Side-chain replacements in a minibinder against a Campylobacter DUF3310 protein

The target is a DUF3310 domain-containing protein from Campylobacter, or possibly one domain of it: MSIDYINKPPHYQAFGFESIKMVNIIVKEITWNGCVAAYVFNAIKYCIRAKYKNNFNQDKEKALFYIKAIIKEYEKNKNKSIKNTYKFEDIIKIENYLQRIAEKDKKLSKILKEIINENFLLAQQLIKKY

The starting binder has 70 residues: MFEEFSEDLEDIIKTLLTFVKIFKAENGGELTEHDREVLIDFFRDLEEDFDPDDEEYLEEALAFFRELIR

The two are predicted to dock like this:
């Protein structure tokens, strides 16, 4: 019986080790709040997966859930930011990743850029229209 | 000892360890009950993204992770 390999989800290609490595560059800079780090990881994951999974709107709703949670955490700690904490080589890696995404999906690249730049209200609006 | 795991599973474990480090730094070296809930929910939320061939290792990884965050 060979049913298990027939049902392998196709979205493994969308959110794989390259995306995980890029997101880890970002979340390791969130040294002040573990919830925000986990929520940023998941928000990015669901944005990337949305077009490649069975239910596009479900993944958008999950991404919006995590963006909302991030906004609430930033309201509790308004003096924190990671914008100027990156090493130069990590900035280059992030920019190259966003460029590769933009070659396939400019709207997705814009969403990810705004999440990374901590513009969560704008990211929220962009995800809603995505 | 993650030599038997897929590359994606290994990277996820490293991500979870990074979160544990951040949570502990936030709370003076300890995890709160809420922190543990967030970490466990994160791992379970990723379960559907794992290769079905990793299912046996998934339970082992979760058990290891639960011990790490105890």
């Amino acid at each position: 019986m060979s049913i298990d390999y027939i049902n392998k989800p196709p979205h493994y290609q969308a959110f794989g080790f390259e995306s995980i490595k890029m997101v880890n560059i970002i979340v390791k800079e969130i040294t002040w709040n573990g919830c925000v780090a986990a929520y940023v990881f998941n928000a990015i994951k669901y944005c990337i997966r949305a077009k490649y999974k069975n239910n596009f709107n479900q993944d958008k709703e999950k991404a919006l859930f995590y963006i909302k949670a991030i906004i609430k955490e930033y309201e509790k700690n308004k003096n924190k930011s990671i914008k100027n904490t990156y090493k130069f080589e990590d900035i280059i890696k992030i920019e190259n990743y966003l460029q590769r995404i933009a070659e396939k999906d400019k709207k997705l690249s814009k969403i990810l850029k705004e999440i990374i730049n901590e513009n969560f209200l704008l990211a929220q609006q962009l995800i809603k229209k995505y | 000892m993650f030599e038997e795991f897929s590359e994606d599973l290994e990277d996820i474990i490293k991500t979870l360890l990074t979160f544990v480090k951040i949570f502990k730094a936030e709370n003076g070296g300890e995890l709160t009950e809420h922190d543990r809930e967030v970490l466990i929910d994160f791992f379970r939320d990723l379960e559907e993204d794992f290769d079905p061939d990793d299912e046996e290792y998934l339970e082992e990884a979760l058990a290891f992770f639960r011990e790490l965050i105890r």

The site is mostly helical. Binder helix 1 runs from target Phe17 and Ile20, past Asn24, to a nonpolar patch around Val27, Ala37, Ala38 and Phe41. Helix 2 presents acidic side chains to target Lys45, Arg49 and Lys62. All structures and outcomes here are computed predictions, not measurements. Each trial modifies the current lead, meaning the best design so far.

Trial 1 is E48Q, in helix 2, where binder Glu48 forms salt bridges with target Arg49 and Lys62. The predicted effect on binding is essentially none, so Glu48 stays. The variant's pose is too uncertain to show what glutamine does there.

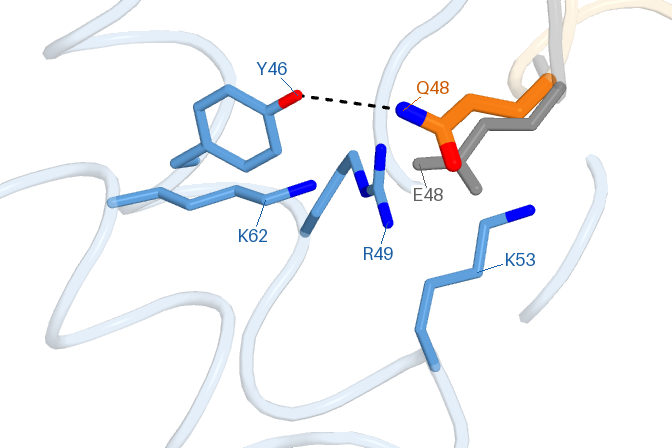
E48Q near target Tyr46, Arg49, Lys53 and Lys62, with the old side chain gray, the new one orange and target residues blue. Dashes in these pictures mark polar contacts in a single prediction; the text counts only contacts that most of the models share.

Trial 2 is D11E, in helix 1. Binder Asp11 only grazes target Phe17, Ile20, Lys21 and Asn24. One would expect this variant to bind more tightly, and it becomes the current lead. Glu11 packs against the first three and hydrogen-bonds to Asn24, probably because its extra methylene brings them within reach.

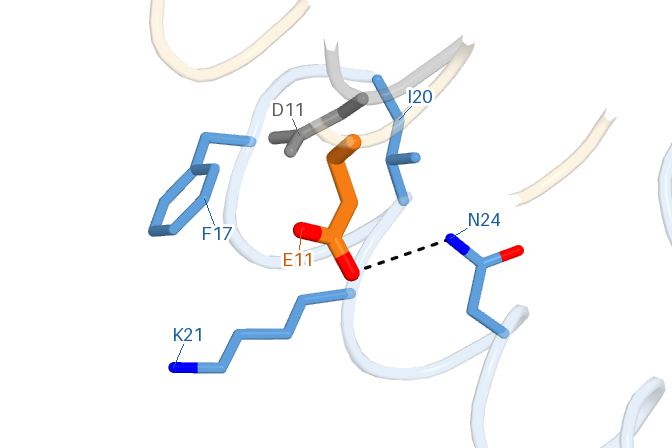
D11E beside target Phe17, Ile20, Lys21 and Asn24.

Trial 3 is T15V+D54V. Binder Thr15 hydrogen-bonds to target Asn24 and rests against it and Phe41, while Asp54, in binder helix 3, has no lasting contact. The modelled interaction suffers, and both replacements are dropped. Val15 keeps the packing but cannot make the hydrogen bond. Binder Glu11 also loses its bonds to Asn24, although binder Thr18 gains one. This disturbed polar network may be responsible, but D54V could contribute too.

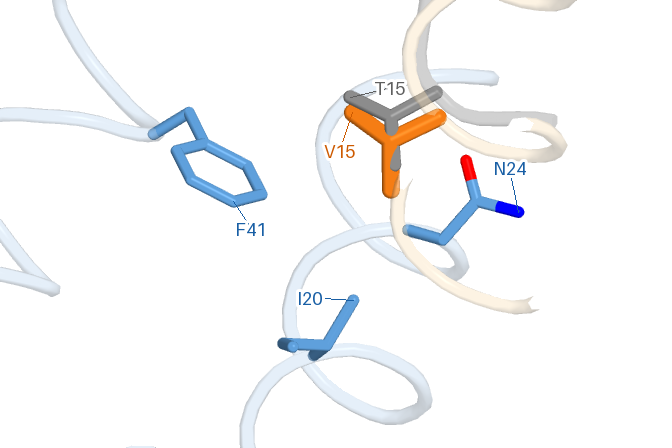
T15V beside target Ile20, Asn24 and Phe41.

Trial 4 is K14L, at a helix 1 position with no persistent target contact. The binder bearing it is predicted to engage the target more tightly, so it takes over as the current lead. Leu14 makes no steady contact either, and the contacts do not explain the gain.

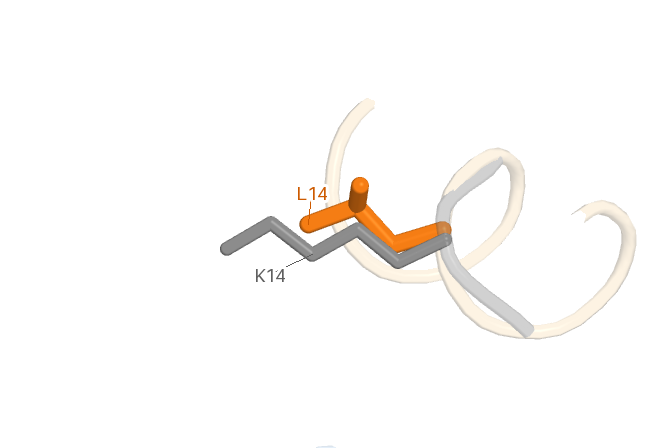
K14L, with no target residue near enough to draw.

Trial 5 is D45E+L46Q, in helix 2. Binder Asp45 forms a salt bridge with target Lys45 and hydrogen-bonds to Tyr46, while binder Leu46 leans on target Tyr12. The pair greatly improves predicted affinity and is carried forward. Glu45 gives up the salt bridge, bonds to Lys45 through its own backbone, and packs and hydrogen-bonds with both target Tyr46 and Tyr66. Gln46 hydrogen-bonds to target Asn42 and Lys45. Long polar side chains seem to suit this polar surface, though neither replacement can be credited alone.

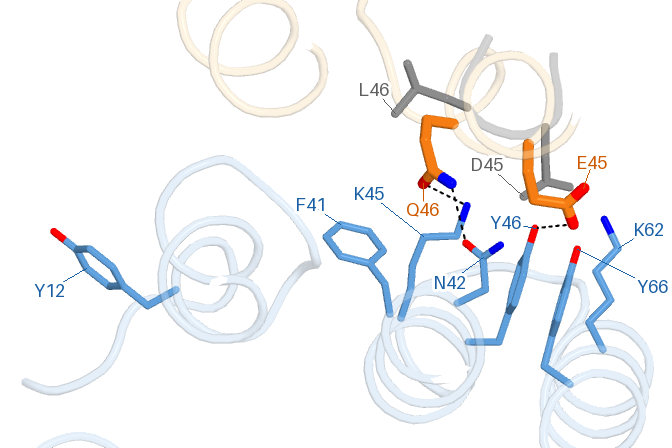
D45E+L46Q among target Tyr12, Phe41, Asn42, Lys45, Tyr46, Lys62 and Tyr66.

Trial 6 is D8E+V38F. Binder Asp8 touches target Phe17 and hydrogen-bonds to its backbone, and Val38, in binder helix 2, scarcely reaches target Cys35 and Ala38. If we introduce both, the prediction is tighter binding, and both are kept. Glu8 loses the hydrogen bond but lies along target Gly16, Phe17 and Ile20, while Phe38 covers target Cys35, Ala38 and Tyr39. Either or both may help by burying more surface.

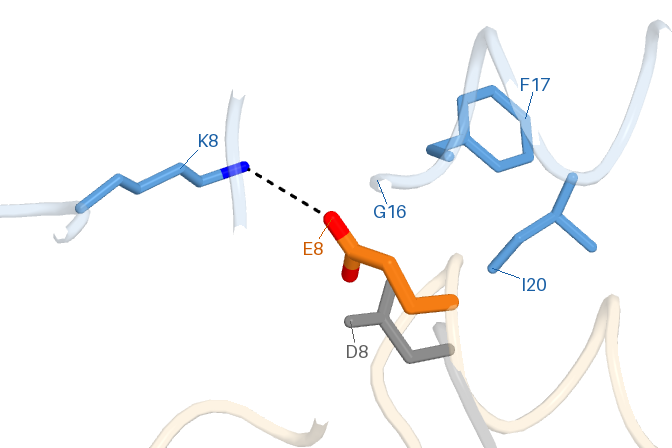
D8E near target Lys8, Gly16, Phe17 and Ile20.

Trial 7 is T18I+E26Q, in helix 1. Binder Thr18 touches target Lys28. Binder Glu26 sits against the target loop at Trp32 and Asn33 and hydrogen-bonds to the Gly34 backbone. Computed binding moves in neither direction, so the current lead stands. Ile18 adds contacts with target Asn24 and Val27, to no evident benefit here, and Gln26 keeps glutamate's contacts.

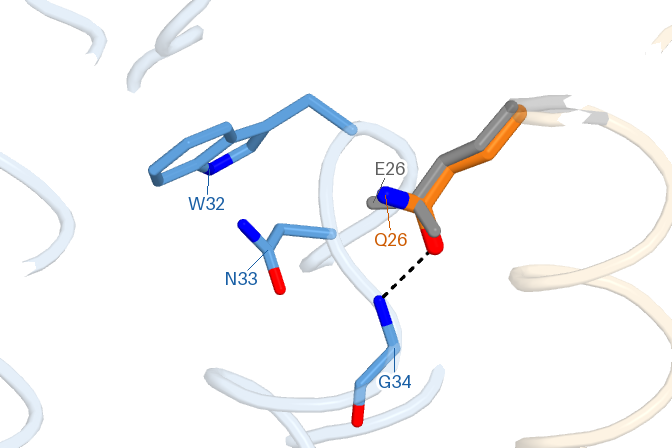
E26Q, one of the paired replacements, beside target Trp32, Asn33 and Gly34.

Trial 8 is E26Q alone, against the same target loop. One would expect this variant to bind about as tightly as the current lead, and Glu26 stays. The contacts are again preserved. An amide can hydrogen-bond to backbone much as a carboxylate can, so the charge appears dispensable.

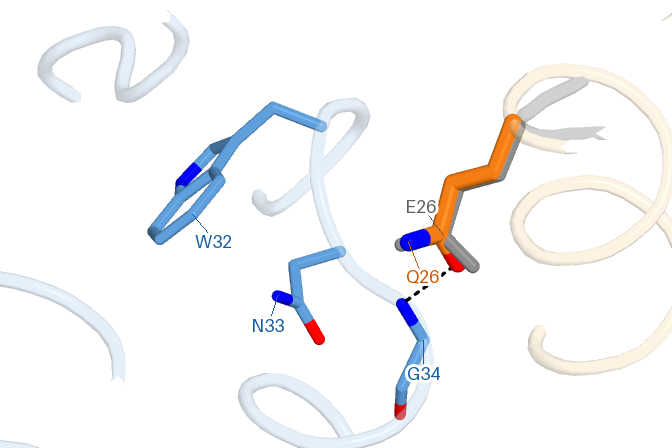
E26Q beside target Trp32, Asn33 and Gly34.

Trial 9 is F19W. Binder Phe19, in helix 1, sits on target Val27, Ala37 and Ala38. The predicted interaction suffers badly, and Phe19 stays. Trp19 keeps those partners and adds target Phe41, but binder Thr18, Glu26 and Glu45 lose their packing against target Lys28, Trp32 and Tyr66, respectively. The larger ring may prop the two surfaces apart.

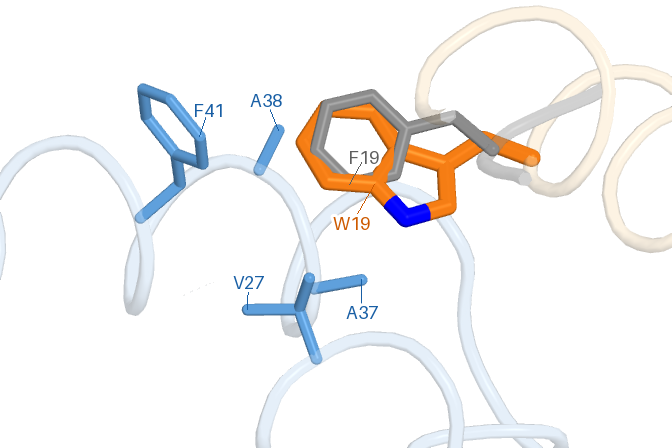
F19W against target Val27, Ala37, Ala38 and Phe41.

Trial 10 is F19V+I69M, changing that same ring on the nonpolar patch along with a helix 3 residue that has no stable target contact. This binder is predicted to engage the target less tightly and is set aside. Val19 reaches only target Gly34 and Ala38, the pose shifts, and binder Glu8 leaves its partners for target Tyr12. Valine is plausibly too small to replace the ring, although its effect is not separated from that of I69M.

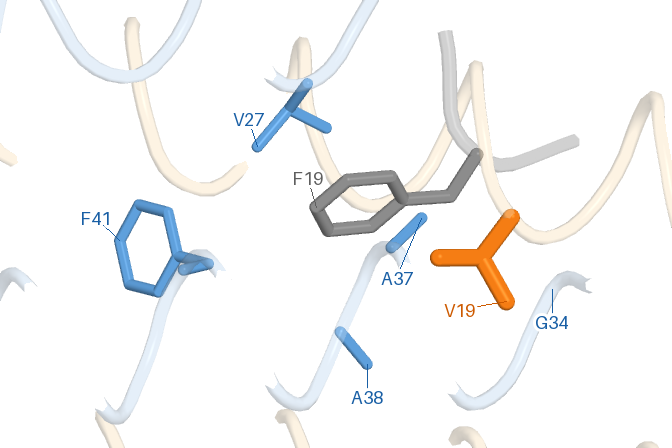
F19V near target Val27, Gly34, Ala37, Ala38 and Phe41.

Trial 11 is E10Q+T18I, in helix 1. Binder Glu10 has no regular partner on the target, and Thr18 touches target Lys28. The pair improves predicted affinity and joins the current lead. Gln10 stays out of contact, while Ile18 spreads over target Asn24, Val27 and Lys28. The added nonpolar packing is a tempting explanation, but the same contacts bring no gain in trial 7, so E10Q or the combination may matter.

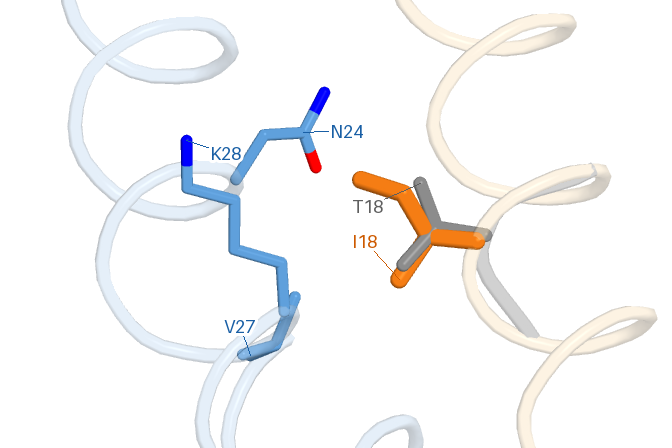
T18I beside target Asn24, Val27 and Lys28.

Trial 12 is T15A, at the binder threonine that hydrogen-bonds to target Asn24 and touches Phe41. If we introduce it, modelled binding holds about steady, and Thr15 is retained. Ala15 touches only Phe41, which binder Phe19 now reaches too. The threonine's hydrogen bond thus looks optional, and its loss alone is unlikely to explain trial 3.

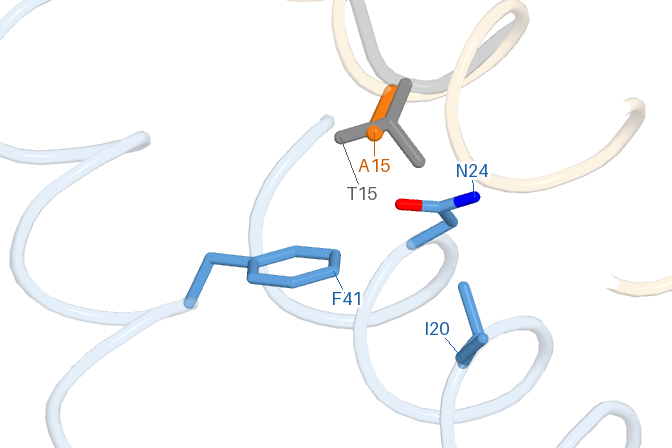
T15A beside target Ile20, Asn24 and Phe41.

Trial 13 is F19Y, again at the binder ring on target Val27, Ala37 and Ala38. Predicted binding goes sharply downward, and the replacement is discarded. Tyr19 has the same partners, so the contacts offer no explanation. One possibility is the cost of burying a hydroxyl with nothing to bond to.

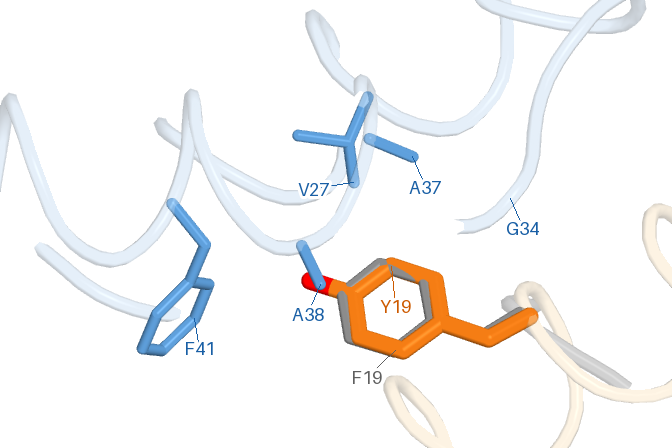
F19Y near target Val27, Gly34, Ala37, Ala38 and Phe41.

Trial 14 is F42L+F50Y. Binder Phe42, in helix 2, lies against target Ala38, Phe41 and Asn42, and Phe50, in the following binder loop, brushes target Tyr12. One would expect this variant to bind far more weakly, so the current lead stands. Leu42 only skims Ala38 and Asn42, Tyr50 holds no contact, and binder Ile12 and Ile18 lose some packing. A gap left by the Phe42 ring is a likely cause, though F50Y may share the blame.

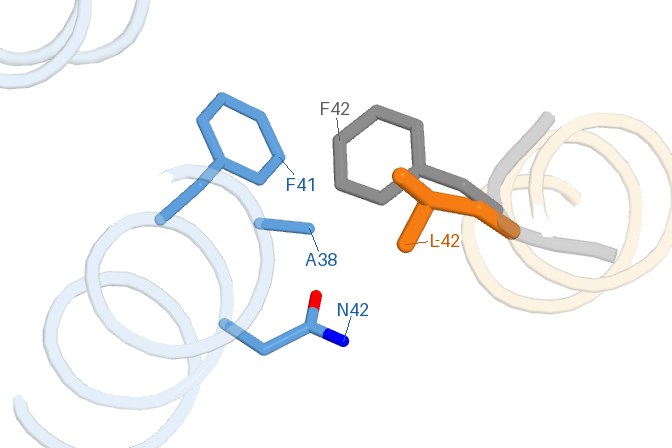
F42L beside target Ala38, Phe41 and Asn42.

Trial 15 is F19H+F38H. Both binder rings touch target Ala38, with Phe19 also on target Val27 and Ala37, and Phe38 on target Cys35 and Tyr39. The computed interaction suffers heavily, and neither replacement is kept. His19 hydrogen-bonds to the Ala38 backbone but loses Val27, and His38 loses Ala38. The new bond apparently cannot pay for putting smaller, more polar rings on a nonpolar patch.

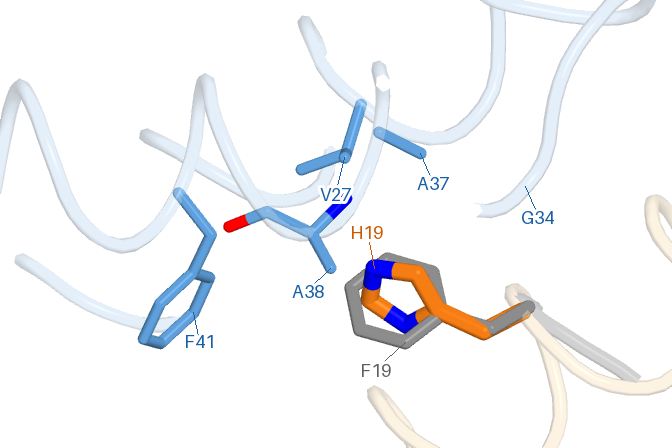
F19H near target Val27, Gly34, Ala37, Ala38 and Phe41.

Trial 16 is I18M+F50Y. Binder Ile18 contacts target Asn24, Val27 and Lys28, and binder Phe50 lightly touches target Tyr12. This binder is predicted to engage the target less tightly, and the current lead stays. Both new residues keep the old contacts and a few appear elsewhere, so the loss is unexplained. Methionine's flexibility may carry a cost, but F50Y, shared with trial 14, is also a suspect.

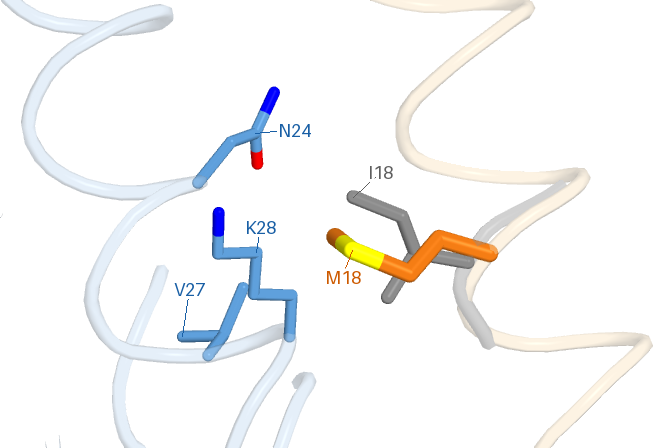
I18M beside target Asn24, Val27 and Lys28.

The best design overall comes from trial 11 and carries D8E+E10Q+D11E+K14L+T18I+V38F+D45E+L46Q. It is predicted to bind far better than the starting binder, with a confidently modelled interface.

Its sequence is: MFEEFSEELQEIILTLLIFVKIFKAENGGELTEHDREFLIDFFREQEEDFDPDDEEYLEEALAFFRELIR

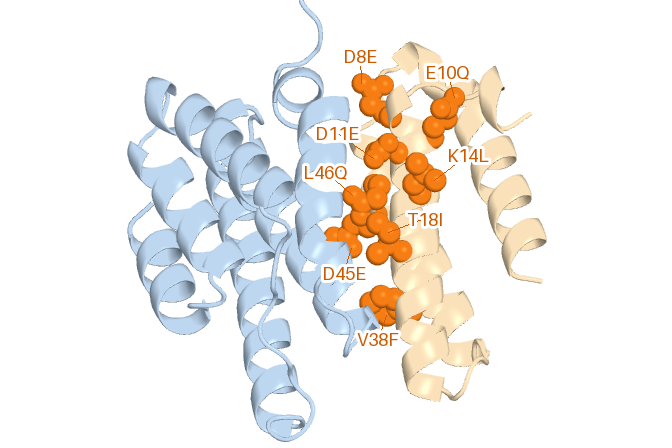
The final complex, with the target pale blue, the binder pale orange and side chains that differ from the start as orange spheres.

For this target, the predictions favor a core of phenylalanines at binder positions 19, 38 and 42, gathered around target Ala38. The evidence is clearest at 19, where tryptophan and tyrosine each cause a large predicted loss alone. Positions 38 and 42 change only in pairs. Along helix 1, the predictions favor glutamate at 11, long enough to reach target Phe17 through Asn24. Binder Glu8 and Ile18 add packing and each belongs to a favorable pair, while Leu14 helps for no visible reason.

On the polar side, the favored arrangement is binder Glu45 with Gln46, hydrogen-bonding to target Asn42, Lys45, Tyr46 and Tyr66, beside the salt bridges of binder Asp49. The charges at binder positions 26 and 48 look negotiable, and position 15 accepts alanine. The predictions argue against making the core rings smaller or more polar, against enlarging the one at 19, and, less firmly, against valine at 15, methionine at 18 and tyrosine at 50.